Editing a minibinder against Rhythmically expressed gene 2 protein

The target was Rhythmically expressed gene 2 protein from Polyphaga: MNLSAIRLVTFDVTGTLLKLRSAPGQQYGEIGAMYGVVADNNLLNKNFKNQFKRMVKEEPNFGLKSGLGWESWWKTVIRETFKASKFQLKDEKLDRIADHLLEMYKTSACWQHAYGVPGILSYIRNKKIPMGVISNFDPRLEAILINTKLKHYFEFLLTSYENGFEKPDKRIFDLALEKSNLTNLKPEECLHIGDKPHLDYAAAKNAGWNAFVINDGDFKSFKEKYPELNQEHYFSSAYQLHITFLRNSGDKLSTAEQDLN

The starting binder was: SMSYKEAVDRSRKFLRDYNVKRGMSEEQADRLFRISLSYSKSGAAKFFRNIAENIKENGELKEEDEELLDLLIKMIESGESD

This is the structural model for those sequences.
């Protein structure tokens, strides 16, 4: 419940450190309009979800193993999303829209901090505990963390694409031990924080790590689906987790930490 | 010769007018222009090439506006945006 025995903290990104400012269908619709494509954003969002699910299944880890590559992977998601929304668009126009979206998703125009994130990261750093990132993500992650002003908190970033393993594979957690450069680091001295019970909590626990969940969803609903989820490891926000760390250590929330949020 | 700031301002006005004619608000058009300039140098240059090609395919890109966008692209690639 506190950091006293922890020598490494890692975070997931999407849904944990960062949230999208708008749903993909909204963002796709906005960019499509620049190229003369008038679309139903709700339909685009539904079709995005379907195409994303399909591509995750058919071409795991952004097409790494097949050699498709993450750029072509995402361009396929984008093109098929517009095609499934019944647009007869020339391939050239679809490619221009896809090029634009690939660049835009590297910027803070698409991403915002999840509630309480800068404050808790500053707190953990002030405790002298090194931090890292473990994320099922393409190589744009470093640029995203730089552009959202979070990169400087982390000693390492492990993306699934660049490292060949994705959560829930234990090997990505084993690699984090190596990348930490900490002498005699043991799994039970590590804490992984993410928003997904399967990919973050269960996966980290299966690797022998400690794990917390940050998710504003309904705990009872998660507990029914994931019975091993401990309520004491579940927090509605990074702010709530930060306050819990302060309470358990006797520390007080500093004005600097609160102002970061 | 035209400064980087002047090339940006003229390109913004051109693209705003073009997008507003197609139903986009001025605020949305200017926001998307600003975001597009914030990409990497190669990303911003690619965006302006792609949008110029799209407008030209519609028969709606005058030579002077094409020259303006080409100039902005070259300035971005040369690092004058720094």

All structures and binding effects described here were computed, not measured.

1. N50E/E57L changed two residues in the binder's third helix. N50 had rested against target R96 and hydrogen-bonded to D99, while E57 formed a salt bridge with target R96 close to the like-charged E92. The variant was predicted to bind far more weakly than the starting design, which remained the incumbent. It could not be placed reliably on the target. Putting an acid beside target D99 and removing a salt bridge could both have hurt.

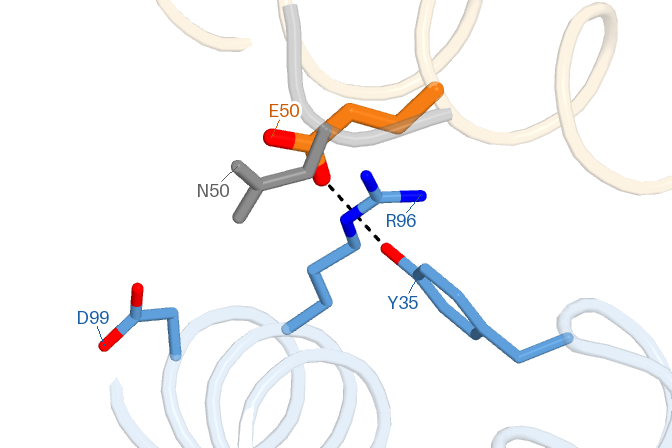
N50E near target Y35, R96 and D99, with the old side chain gray, the new one orange and target residues blue. Dashes in these pictures mark polar contacts in a single prediction; the description keeps to bonds found in a majority of the models.

2. R22Q/G43N replaced binder R22, which had no lasting target contact, and G43, which grazed target E103. The predicted effect was positive, and the variant became the incumbent. N43 lay against target E103 and hydrogen-bonded to it, while Q22 brushed target A33, G36 and V38. Binder F47 traded target M34 for D99 and E103, and binder N50 gained target Y35 but lost its hydrogen bond to D99. The bond from N43 is a plausible explanation, though neither edit was tested alone.

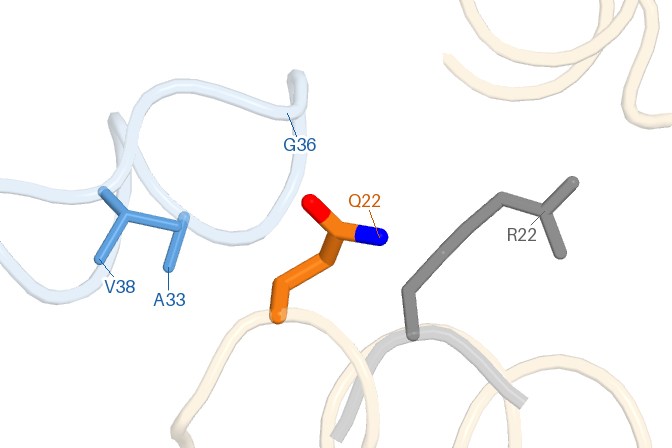
R22Q with target A33, G36 and V38.

3. R31K altered a residue in the binder's second helix that formed a salt bridge with target E30 and a hydrogen bond to the backbone of A109. Predicted binding was weaker, so the edit was dropped. K31 held no persistent target contact, and binder M24 and N50 slipped from target A33 and Y35, respectively. Charge alone was evidently insufficient; arginine's reach and branched hydrogen-bonding head probably mattered.

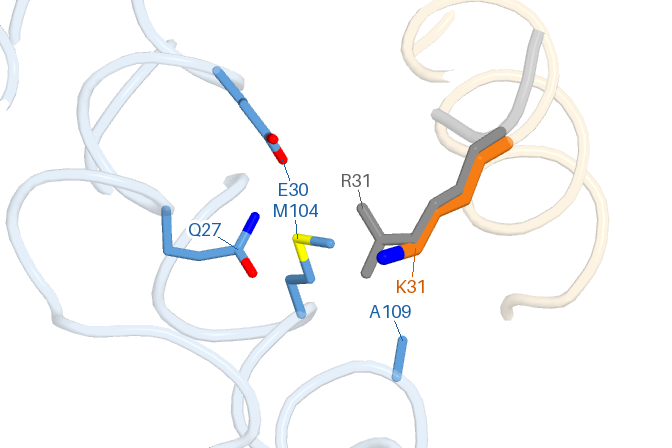
R31K with target Q27, E30, M104 and A109.

4. L32A/S36A trimmed the binder's second helix, where L32 sat against target E30 and M34, and S36 lightly touched target M34 and H100. The predicted effect was strongly negative, and the incumbent stood. No dependable bound arrangement emerged. Losing leucine's nonpolar surface may have contributed, as may losing the serine hydroxyl.

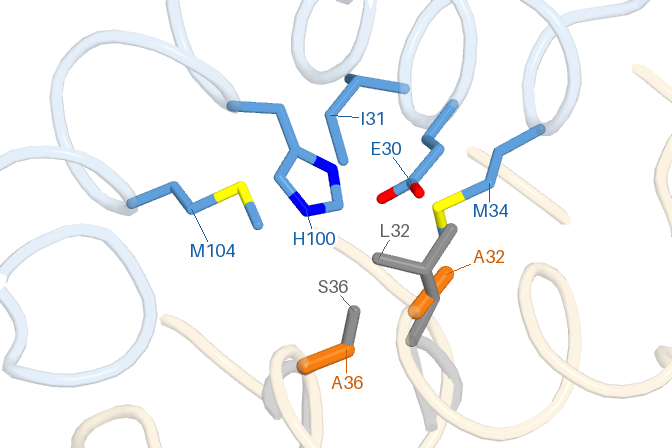
L32A/S36A with target E30, I31, M34, H100 and M104.

5. N19F put an aromatic ring in the binder's first helix, where asparagine had only skimmed target A33 and M34. This variant was predicted to bind more tightly and was carried forward. F19 settled against target M34, although binder N50 lost contact with target Y35. The ring likely covered methionine's nonpolar side chain better than a small amide could.

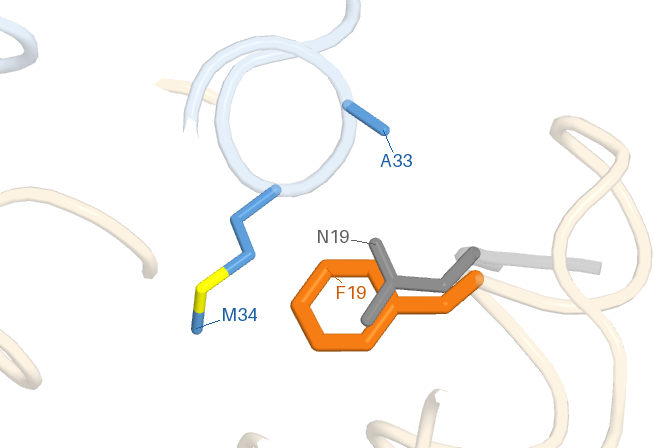
N19F with target A33 and M34.

6. S36T added a methyl group to the binder serine at the fringe of target M34 and H100. The predicted effect was positive, giving a new incumbent. T36 made fuller contact with target H100, while binder E53 lay less closely against target R96. Threonine probably filled a little space beside the histidine while keeping a polar group there.

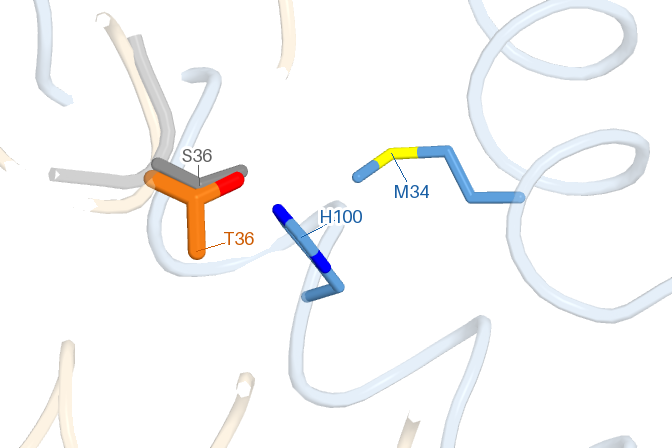
S36T with target M34 and H100.

7. Y18F removed the hydroxyl from a binder residue in glancing contact with target M34 and G36. Predicted binding was essentially unchanged, and Y18 was kept. F18 still brushed target M34, suggesting that the hydroxyl contributed little at this edge of the interface.

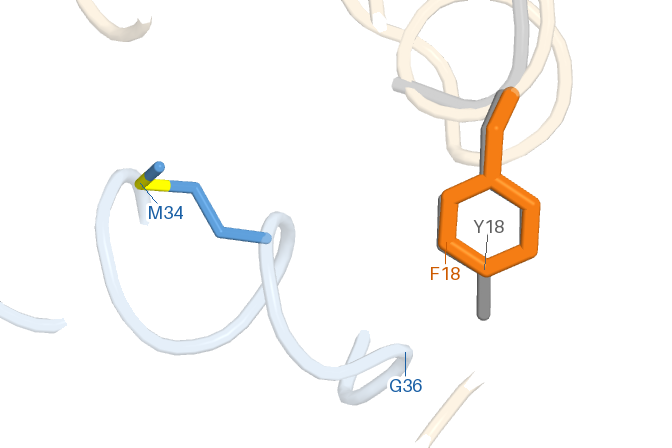
Y18F with target M34 and G36.

8. R31K/I51F changed the binder arginine paired with target E30 and the third-helix isoleucine lying against target Y35. The variant was predicted to bind much more weakly and was discarded. K31 again lost the salt bridge, even as F51 spread across target M34, Y35 and H100 and binder L32 reached target M104. R31K had already been unfavorable in an earlier background. The larger penalty here might reflect crowding by the ring, but I51F was never tried alone.

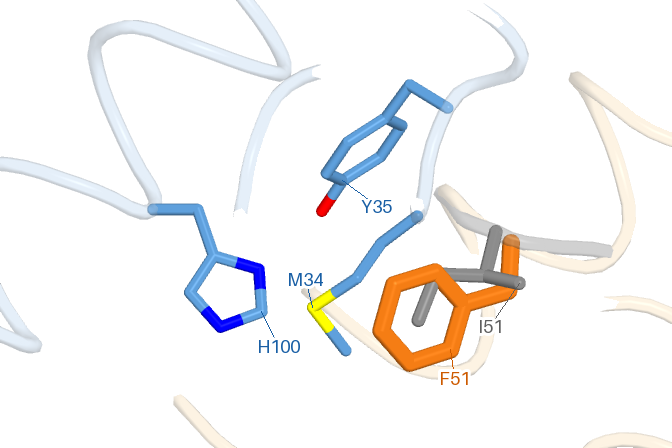
I51F with target M34, Y35 and H100.

9. F19Y added a hydroxyl to the binder ring covering target M34. The predicted effect was neutral, so F19 stayed. Y19 kept that contact and hydrogen-bonded to the backbone of target M34, but binder N54 lost its hydrogen bond to the backbone of target Y35. These changes may have canceled, with the ring doing the useful work in both residues.

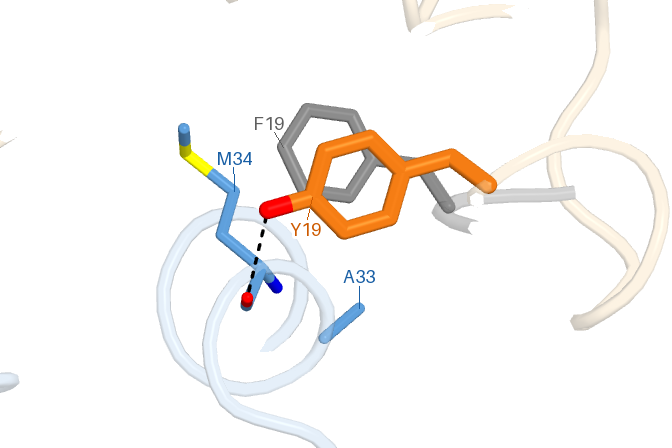
F19Y with target A33 and M34.

10. Y18F/N54Q edited binder Y18, at the margin of target M34 and G36, and N54, which leaned on target Y35 and hydrogen-bonded to its backbone. The variant was predicted to bind about as tightly as the incumbent and was not adopted. F18 grazed target M34 as before. The longer Q54 contacted target Y35 and K93 and moved its hydrogen bond to R96. Since Y18F alone was neutral, this looked like an even exchange.

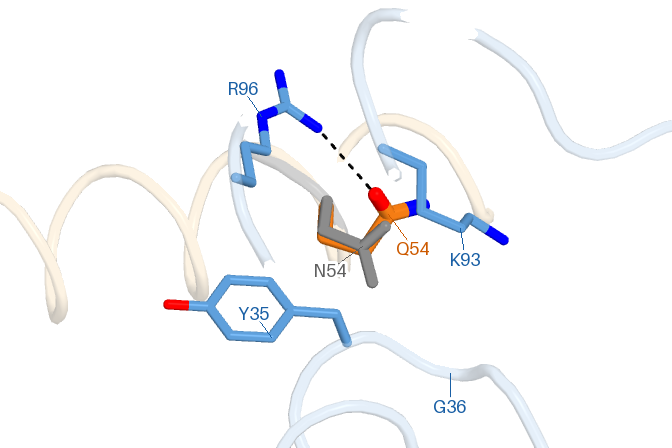
N54Q with target Y35, G36, K93 and R96.

11. K13T/T36N replaced binder K13, which had no stable target contact, and T36, which rested against target H100. Predicted binding hardly moved, and the incumbent was retained. T13 likewise did not engage the target, and N36 met target H100 only lightly. Unless the edits offset each other, another small polar residue could serve at binder position 36, so close packing may not fully explain threonine's earlier gain.

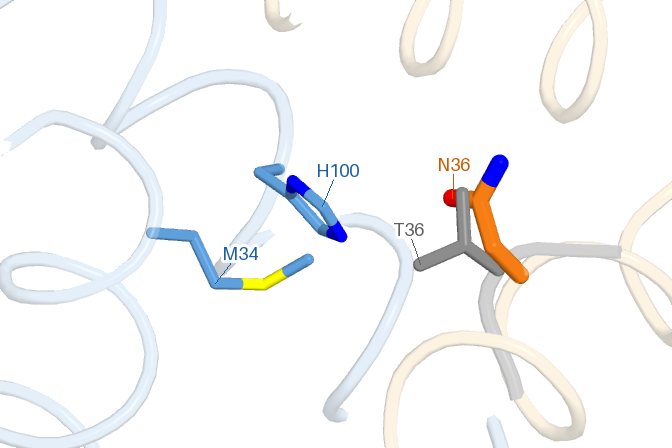
T36N with target M34 and H100.

12. Y39W enlarged a binder loop residue that hydrogen-bonded to target H100 and lay across H100, E103, M104 and T107. The predicted effect was sharply negative, and the edit was rejected. W39 touched the same residues but lacked the hydrogen bond. Its bulk may have fitted poorly, or left the histidine covered without a polar partner.

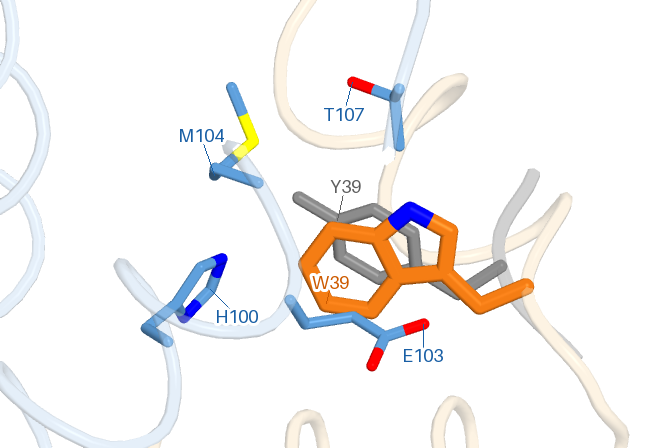
Y39W with target H100, E103, M104 and T107.

13. Y39L/E53D shortened that same binder tyrosine, with its bond to target H100 and broad surrounding contact, along with binder E53, which formed a salt bridge with target R96 near E92. The variant was predicted to bind more tightly and took over as incumbent. L39 only skimmed target E103 and T107, and D53 scarcely reached target R96, but binder T36 now hydrogen-bonded to target H100. That replacement bond and less repulsion from target E92 may have outweighed the lost contacts. Neither edit can be credited separately.

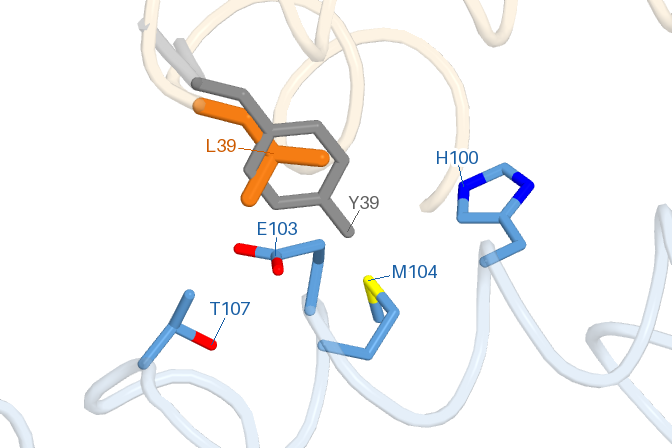
Y39L with target H100, E103, M104 and T107.

14. R31L/L39H replaced the binder's salt-bridge partner for target E30 and the loop leucine lightly touching target E103 and T107. Weaker binding was predicted, and neither edit was kept. H39 sat against target E103, but L31 had no sustained target contact. Binder T36 lost its bond to target H100, and binder N50 left target Y35. The result was consistent with a need for R31, although H39 may have shared the cost.

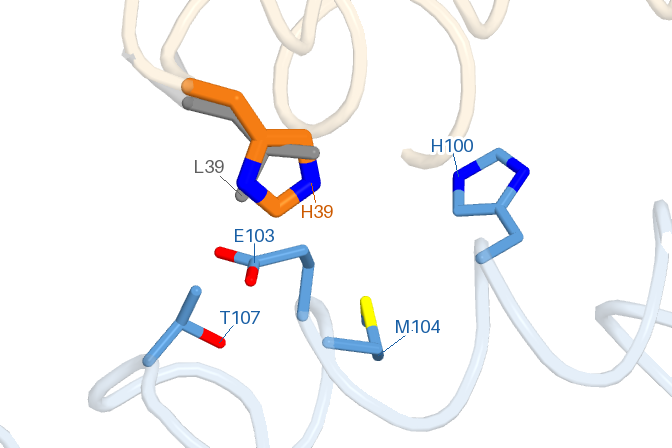
L39H with target H100, E103, M104 and T107.

15. L32G/I35V reduced binder L32, which lay against target E30 and M34, and binder I35, which contacted target M104 and A109. The predicted effect was negative, leaving the incumbent in place. V35 preserved its contacts, whereas G32 only grazed target M34. Binder I51 gained target M34 as binder M24 lost it, and binder K46 lost its contact and salt bridge with target D99. Reduced nonpolar coverage and glycine's poor helix propensity are plausible causes, though the edits were not separated.

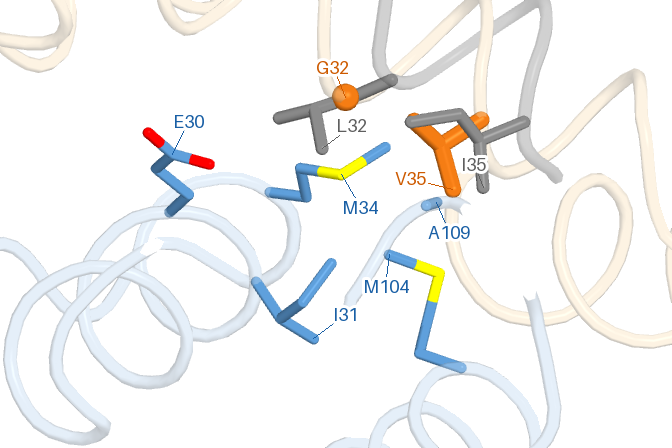
L32G/I35V with target E30, I31, M34, M104 and A109.

The best design was variant 13, carrying N19F/R22Q/S36T/Y39L/G43N/E53D. It had a confidently modelled interface and was predicted to bind far more tightly than the start.

Its sequence was: SMSYKEAVDRSRKFLRDYFVKQGMSEEQADRLFRITLSLSKSNAAKFFRNIADNIKENGELKEEDEELLDLLIKMIESGESD

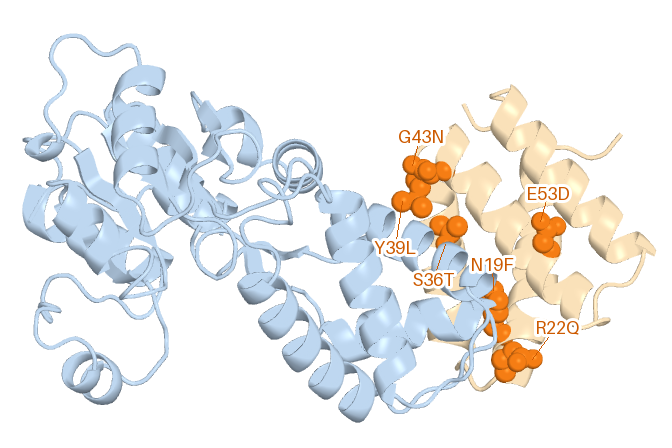
The final complex, with the target pale blue, the binder pale orange and side chains that differ from the start as orange spheres.

For this target, the predictions favored nonpolar coverage combined with well-placed polar partners. Target M34 was covered by binder M24, L32 and an aromatic residue at 19, either phenylalanine or tyrosine. Binder I35 met target M104 and A109, binder I51 met target Y35, and binder F47 lay along target D99, H100 and E103.

Among the polar contacts, the clearest preference was for arginine at binder position 31, facing target E30. The favored design also offered target H100 a small polar side chain at binder 36, target E103 an amide at binder 43, and target Y35 an amide at binder 54. Binder K46 and E57 supplied opposite charges to target D99 and R96, although neither was tested alone.

The predictions argued against replacing binder R31 or putting tryptophan at 39, where leucine was favored together with D53. With less certainty, because the edits came in pairs, they also disfavored shrinking binder L32, enlarging I51, and placing an acid at binder 50 while removing the one at 57.